The surface covered by the binder lay toward the N-terminus of the target, a beta-lactamase from Helicobacter suis. It comprised a largely hydrophobic helix, a short lysine-bearing loop and a further helical region of mixed polar and nonpolar character. The starting design was an 88-residue minibinder with two helices. All structures and effects on binding described here came from computation, and none was measured experimentally.

Target sequence: MLKNIWCVVLVGVLCLGQAKGKGGVYYSMAQKAYQNKDYQKALEYYKKAASMGNVRAYFNLGIMYGNGEGVAQDTDKAIKYFEKACDLGDVDGCEAIK

Starting binder sequence: DEEIRELIERIIETIEKLIEIFLEKIIQLQEQMDKIEEEVREAEKEGDEPKIKELEEKYAALEQQLEDATEMMEKLFHLSQALEALLD

In silico complex, binder last:
């Protein structure tokens, strides 16, 4: 019954990558699809989340276009998505375009 | 002093019980959020935009509760570590 300290660490790990903000449900659905390598669904859900204002979704779209996951690789589109994420305050998006 | 040591041990014990309660709450919140994801998929098939908006609002509220519970557990963990250091 007694939970030791590692249970607290495991919960923190399970909560990694939570997306705050608008479109959070679609962002979560996109991440799950991505983890299952269903890149077509991941693209669909990330685009939905992004259209609703989810900043992390723009970053992840940049990653997918940069890697050609579910779409043909397109560095120009990847950069545009990273720029959008950066403009909206995402530090990783800013790092990706430098 | 022995009385202070016993008090600290009781406080640590209470913190561990609180952590367990928050763990149970977090699991419940994750299950509710997963269920909302299924409901969104169904509402999309029906084209029920008002329902989707309602579900997004519910999801955001649960997401906030999950974040709050996680933060509390992190604080409880750090407090437990500090108190255990006093029991050398």
């Amino acid at each position: 019954m007694l939970k030791n300290i590692w249970c607290v660490v495991l919960v923190g790990v399970l909560c990694l990558g939570q997306a705050k903000g608008k479109g959070g449900v679609y962002y979560s659905m996109a991440q799950k699809a991505y983890q299952n390598k269903d890149y077509q669904k991941a693209l669909e859900y990330y685009k939905k989340a992004a259209s609703m204002g989810n900043v992390r979704a723009y970053f992840n779209l940049g990653i997918m276009y940069g890697n050609g996951e579910g779409v043909a690789q397109d560095t120009d589109k990847a950069i545009k998505y990273f720029e959008k994420a950066c403009d909206l305050g995402d530090v990783d998006g800013c790092e990706a375009i430098k | 002093d022995e009385e202070i040591r016993e008090l600290i041990e009781r406080i640590i014990e209470t913190i561990e019980k609180l952590i367990e309660i928050f763990l149970e709450k977090i699991i419940q919140l994750q299950e509710q959020m997963d269920k909302i994801e299924e409901e969104v998929r169904e509402a999309e098939k029906e084209g029920d935009e008002p329902k989707i908006k309602e579900l997004e609002e519910k999801y955001a509220a649960l997401e906030q509760q999950l974040e709050d519970a996680t933060e509390m557990m992190e604080k409880l963990f750090h407090l437990s570590q500090a108190l255990e250091a006093l029991l050398d």

The first mutant combined Glu67Leu and Met73Phe, both in binder helix 2, and was a better predicted binder than the starting design. Glu67 had formed a salt bridge with target Lys20, whereas leucine lay against Gly17, Gln18 and Ala19. Met73 had only grazed target Val8, but phenylalanine rested on Leu10 and Val13. Added nonpolar burial plausibly outweighed the lost ion pair, although the two contributions could not be separated. This mutant became the parent.

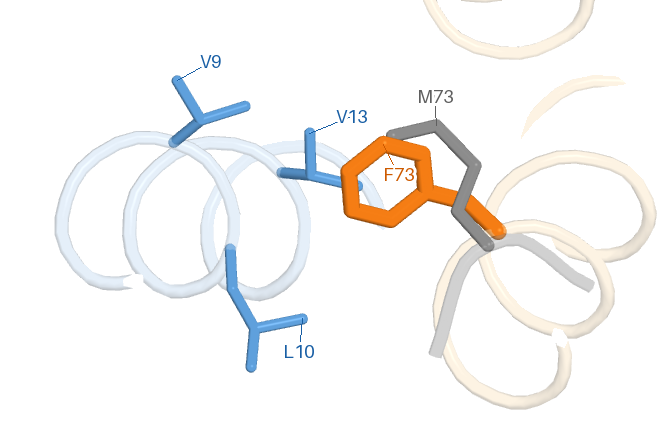
Met73Phe beside target Val9, Leu10 and Val13, with the old binder laid onto the new pose (old side chain gray, new side chain orange, target residues blue). Only one of the repeated predictions is pictured each time, with dashes for its possible hydrogen bonds; some don't hold up in repeat predictions, and the text doesn't count them.

Ile27Leu, in helix 1, was predicted to be neutral. Neither isomer made steady contact with the target, and although binder Phe73 now reached target Trp6, the parent was retained.

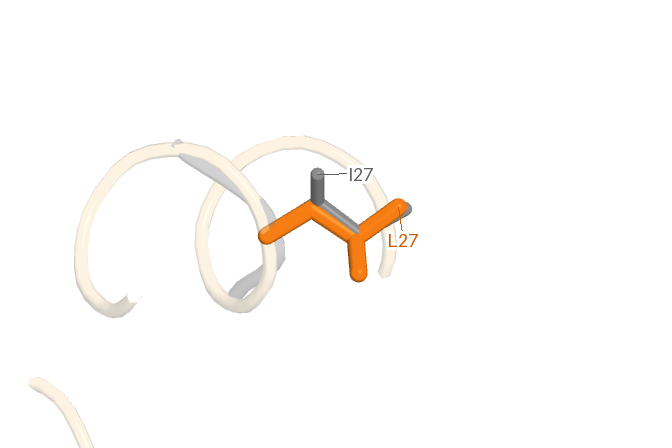
Ile27Leu, with no target residue close enough to be drawn.

With Asp34Gln and Glu44Tyr together, predicted binding was far weaker. In the parent, these helix 1 carboxylates had paired with target Lys32 and Lys48, respectively, and Glu44 had also hydrogen-bonded to Tyr26. The mutant could not be placed on the target with confidence. Neutralizing Asp34 or introducing a bulky ring at position 44 might have been responsible, and both mutations were discarded.

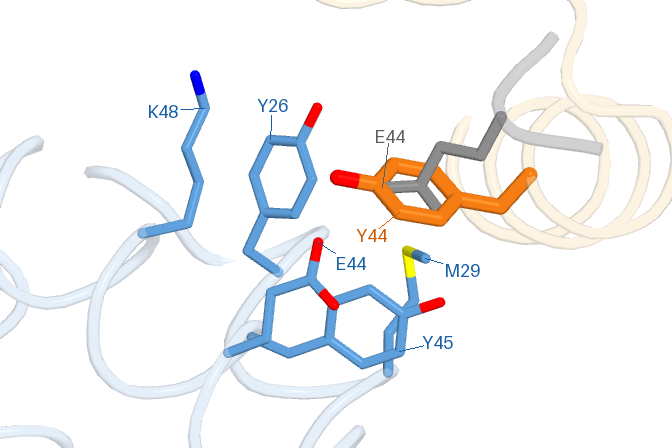
Binder mutation Glu44Tyr with target Tyr26, Met29, Glu44, Tyr45 and Lys48.

The Gln30Gly and Glu74Ser mutant performed much like the parent in silico and was not kept. Glycine gave up a marginal contact between helix 1 and target Leu16. In helix 2, serine only brushed target Leu10, where glutamate had leaned on Leu14, while binder Leu66 settled against Gly17. Neither original side chain appeared essential.

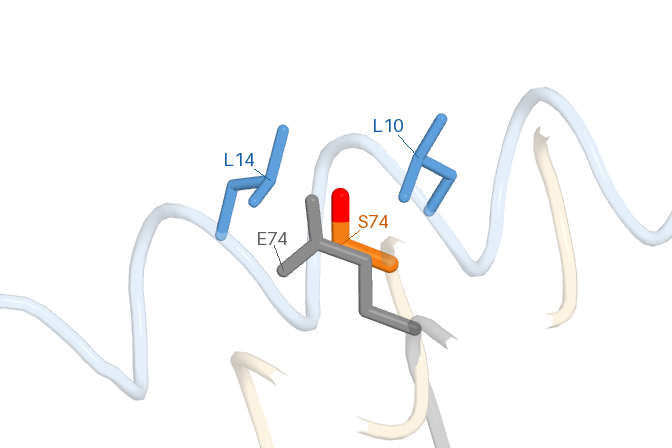
Glu74Ser with target Leu10 and Leu14.

Three helix 2 mutations, Glu56Val, Tyr59Arg and Leu66Met, were jointly predicted to destabilize the complex severely. Glu56 had contacted target Met52, and Leu66 had lightly touched Leu16. Tyr59 had been more deeply engaged, covering target Lys20, Gly24 and Val25 and hydrogen-bonding to Ser28. No reliable binding mode emerged. Exchanging this ring for a positive charge near Lys20 was a plausible cause, though not an isolated one, and the parent stood.

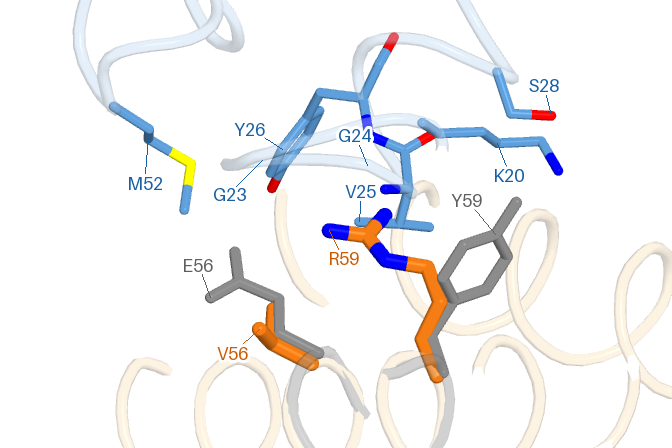
Tyr59Arg and Glu56Val, laid onto the earlier design's pose, with target Lys20, Gly24, Val25, Tyr26, Ser28 and Met52 among the residues drawn.

A mutant carrying Arg41Leu and Leu66Tyr underperformed in silico and was set aside. The long Arg41 side chain on helix 1 had lain against target Met29, while Leu66 had been at the fringe of Leu16. Tyrosine may have been too large for the latter site, but the mutant's position on the target was too uncertain to assign the loss to either change.

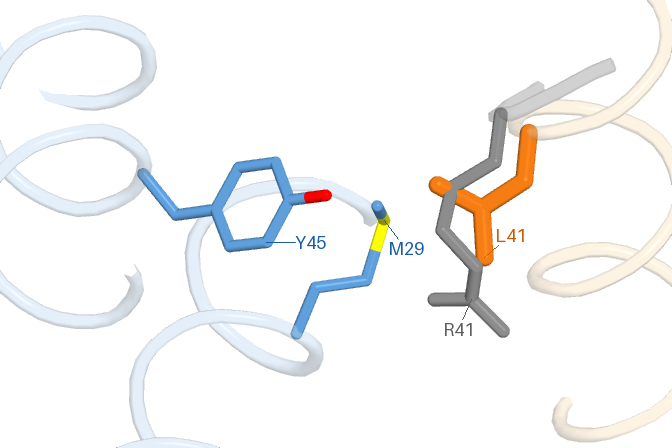
Arg41Leu with target Met29 and Tyr45.

Predicted binding was much stronger when Gln30Lys, Glu44Leu and Glu63Asp were introduced together. Lys30 packed against target Leu16, which glutamine had scarcely reached, despite bringing its charge close to Lys32. Leu44 gave up the polar bonds to target Tyr26 and Lys48 and made only glancing contacts, while binder Glu56 took over the hydrogen bond to Tyr26. In helix 2, Asp63 kept glutamate's hydrogen bond to the backbone of target Lys20, added one to the backbone of Gly21, and nestled against Ala19 and Lys20.

The shorter carboxylate may have allowed a closer fit to the loop, but no single mutation could be credited. The result also showed that the polar contacts of binder Glu44 were dispensable, at least in this combination. All three mutations passed into the new parent.

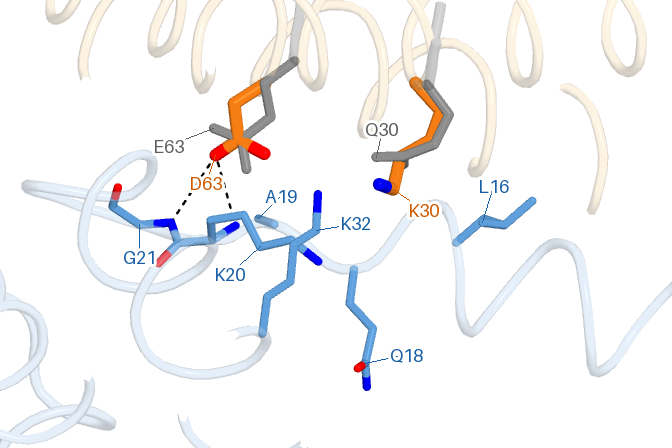
Glu63Asp and Gln30Lys with target Leu16, Gln18, Ala19, Lys20, Gly21 and Lys32.

Ile19Met, alone in helix 1, was predicted to be beneficial and was carried forward. Both residues packed against target Trp6, but the flexible, unbranched methionine may have conformed better to the indole ring. The interface also shifted elsewhere: binder Glu16 reached Trp6, Ile26 met Val13, and Asp63 formed a salt bridge with Lys20. In exchange, Asp63 released Ala19 and Gly21, and Tyr59 drew away from Lys20. The gain could therefore have arisen partly away from the mutated site.

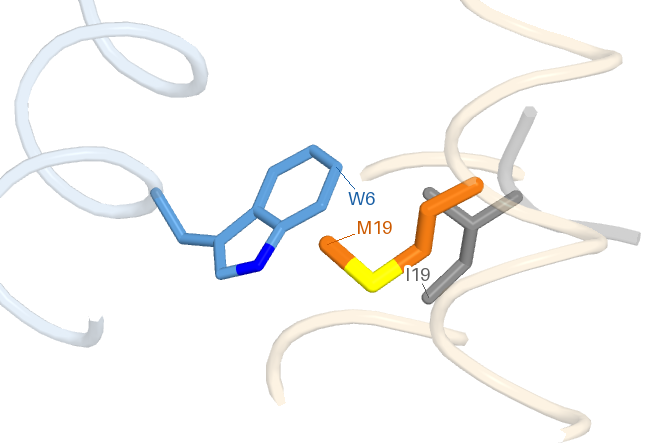
Ile19Met beside target Trp6.

Combining Lys17Ala, Arg41Glu and Glu74Val left predicted binding essentially unchanged. Binder position 17 had no steady target contact in either form. Glu41 preserved arginine's packing on target Met29 and added a salt bridge to target Lys41, whereas Val74 only skimmed Leu10, on which glutamate had rested. The contacts from Asp63 to the Lys20 charge and from Thr70 to Leu14 lapsed, while some packing was gained elsewhere. These changes may have offset one another, and the parent was kept.

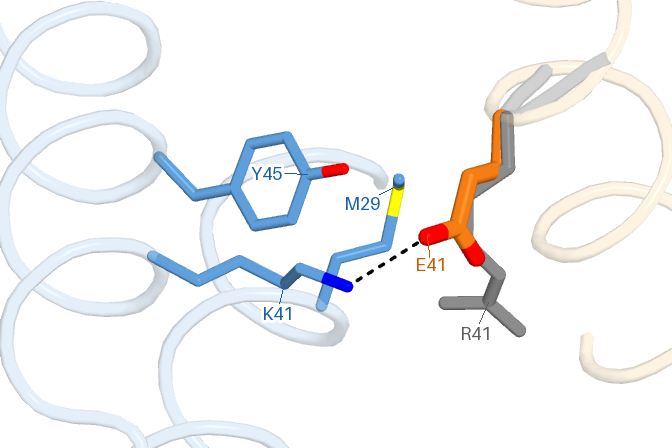
Binder mutation Arg41Glu with target Met29, Lys41 and Tyr45.

The mutant bearing Lys30Trp, Glu56Met and Phe77Leu was a far poorer predicted binder and was dropped. It altered three separate parts of the parent interface: Lys30 on target Leu16, Glu56 hydrogen-bonded to Tyr26, and Phe77 on Trp6, Cys7 and Leu10. No dependable model of the complex was obtained. Tryptophan might have crowded its site, methionine could not replace a carboxylate's hydrogen bonding, and leucine offered less surface than phenylalanine, so any of the three could have contributed.

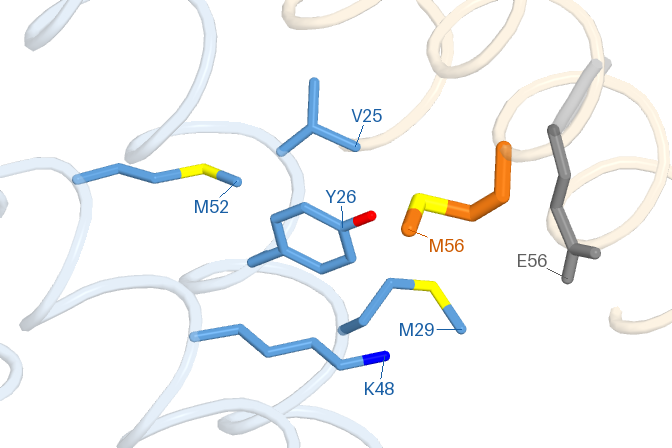
Glu56Met with target Val25, Tyr26, Met29, Lys48 and Met52.

Glu6Lys had no appreciable effect on predicted binding and was not adopted. This helix 1 position made no lasting contact with the target before or after, which probably explained its indifference to charge reversal.

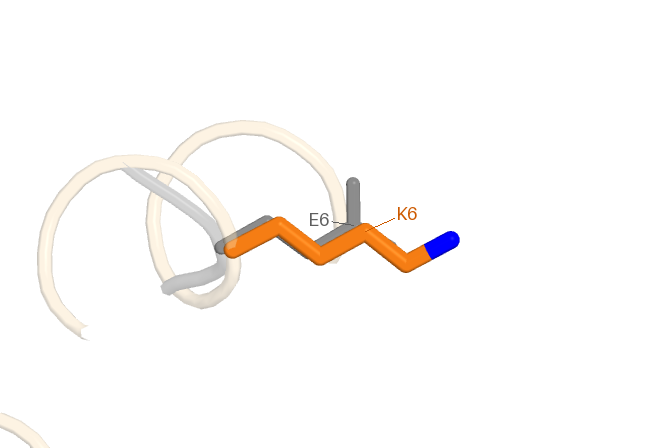
Glu6Lys, with no target residue near enough to appear.

Met33Glu, Thr70Gln and Glu74Asp were together predicted to be deleterious. On helix 1, Glu33 formed a salt bridge with target Lys20, which methionine had hardly touched. On helix 2, Asp74 maintained the contact with Leu10. Thr70 had fitted against target Val13, Leu14 and Gly17; glutamine hydrogen-bonded to the Val13 backbone but lost Leu14. Binder Val40 also parted from Val25. The new polar bonds apparently failed to compensate for poorer packing, and the parent remained in place.

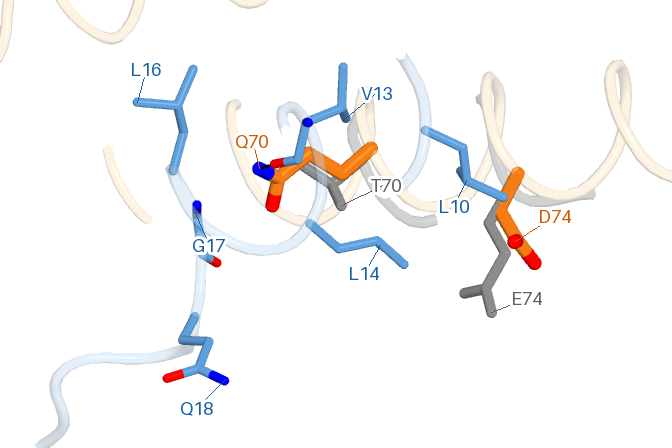
Thr70Gln and Glu74Asp with target Leu10, Val13, Leu14, Leu16, Gly17 and Gln18.

Predicted binding was also weaker with Glu24Ala, Leu66Met and Thr70Ile, which were not retained. Binder position 24 stayed clear of the target. Met66 had only a tenuous contact with target Gly17, against which leucine had packed, and Ile70 kept Val13 and Gly17 but lost Leu14. The salt bridge from Asp63 to Lys20 also disappeared. Because glycine has no side chain, helices can approach it closely, and both larger replacements for Thr70 may have hindered this approach. Neither was tested alone.

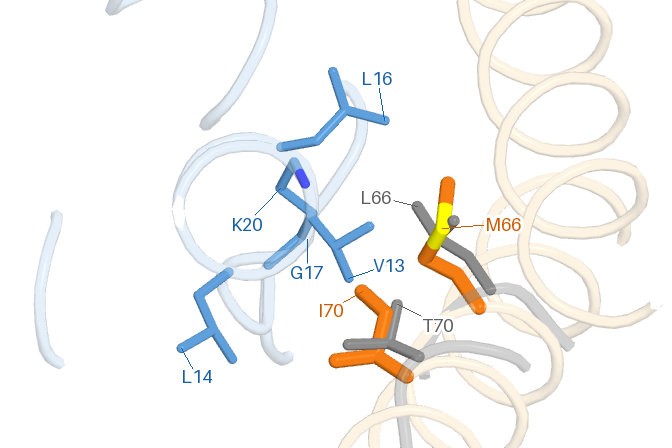
Thr70Ile and Leu66Met with target Val13, Leu14, Leu16, Gly17 and Lys20.

The Glu20Phe, Tyr59Glu and Gln81Trp mutant underperformed the parent by a wide margin in silico. Binder Phe20 packed on target Trp6, as glutamate had, and Trp81 extended a faint contact with Lys3 into packing on Lys3 and Cys7. Glu59, however, retained only Val25 of the Gly24 and Val25 patch that tyrosine had covered. Binder Asp34 also lost its salt bridge to Lys32, while Glu37 gained one to Lys20. The mutant was rejected. Its outcome, like that of the Tyr59Arg combination, suggested that a charged side chain was a poor substitute for a flat ring over this glycine.

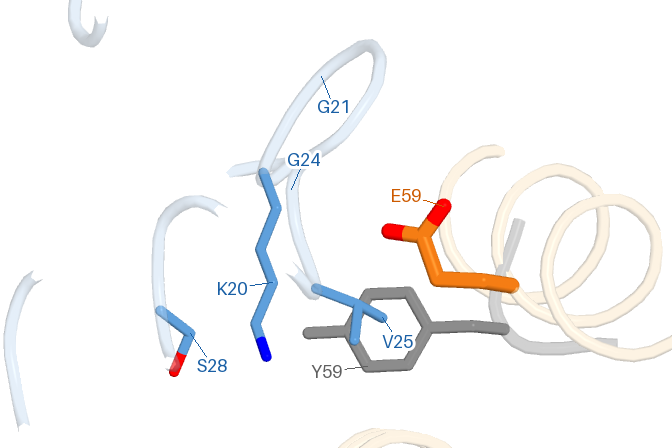
Tyr59Glu with target Lys20, Gly21, Gly24, Val25 and Ser28.

Glu20Thr was predicted to be neutral, so the parent was unchanged. The shorter threonine on helix 1 almost lost touch with target Trp6, implying that glutamate's packing there contributed little.

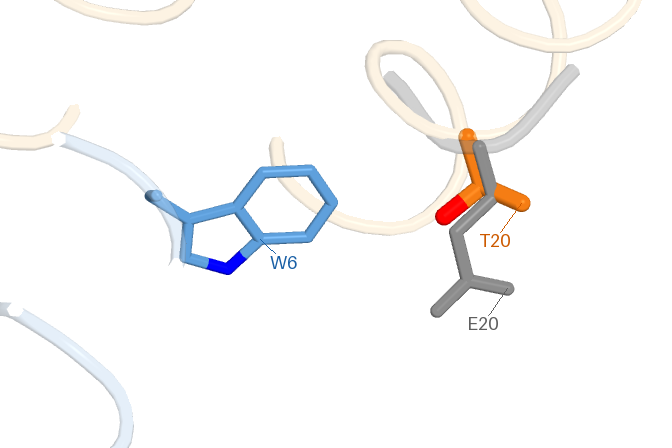
Glu20Thr beside target Trp6.

Met33Glu paired with Glu38Arg, both in helix 1, neither outperformed nor underperformed the parent in silico and was not kept. Glu33 again replaced a slight contact with a salt bridge to target Lys20, while position 38 remained outside the interface. Binder Lys30 now lay near Lys20 as well, and repulsion may have canceled the benefit. The tolerance of Met33Glu here pointed to position 70 or 74 as the source of the earlier loss.

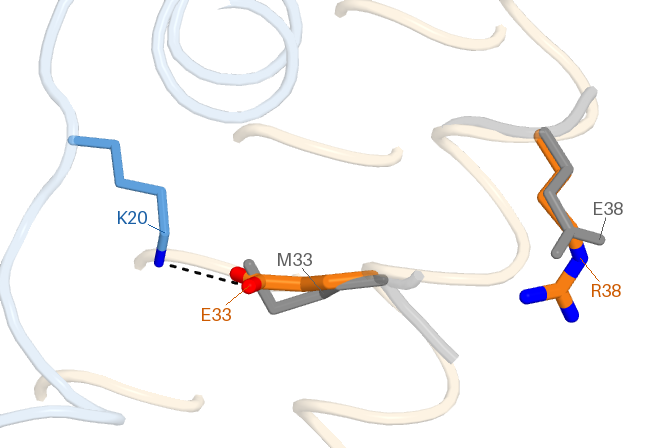
Met33Glu and Glu38Arg with target Lys20.

The best design overall was thus the parent established by Ile19Met, which also carried Gln30Lys, Glu44Leu, Glu63Asp, Glu67Leu and Met73Phe. It was a far better predicted binder than the starting design, and its interface was modelled with confidence.

Final binder sequence: DEEIRELIERIIETIEKLMEIFLEKIIQLKEQMDKIEEEVREALKEGDEPKIKELEEKYAALDQQLLDATEMFEKLFHLSQALEALLD

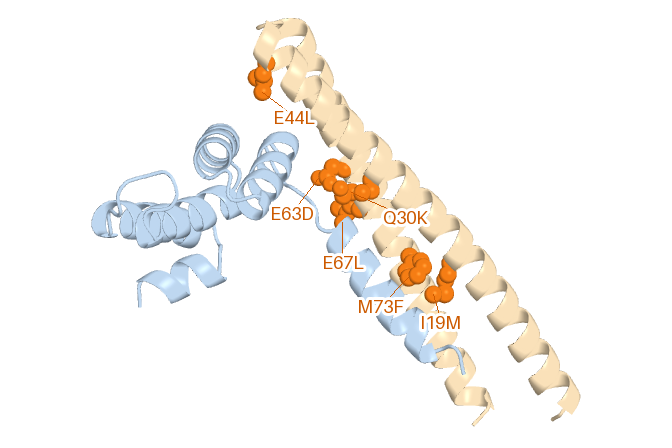
The final complex, with the target in pale blue, the binder in pale orange and side chains that differ from the start as orange spheres.

Taken together, the predictions favored nonpolar coverage of the target's first helix, from Trp6 to Gly17. Binder Met19 on Trp6 was the only improvement isolated to one mutation. It was joined by aromatic Phe73 and Phe77 around Trp6 and Leu10, aliphatic Leu23 and Ile26 on Val9 and Val13, and Leu66 and compact Thr70 at Gly17. The target loop was engaged by a short carboxylate, Asp63, at Lys20. Beyond it, the favored design placed the Tyr59 ring over Gly24 and Val25, Val40 against Val25, Tyr26 and Met29, and acidic side chains at positions 34 and 37 for Lys32 and at position 56 for Tyr26.

The predictions argued against charged replacements for Tyr59, larger residues at positions 66 and 70, and combinations removing Asp34, Glu56 or Phe77, although all of this evidence came from multiple mutants. Additional salt bridges from positions 33 and 41 brought no net predicted gain, and neither did single mutations outside the interface.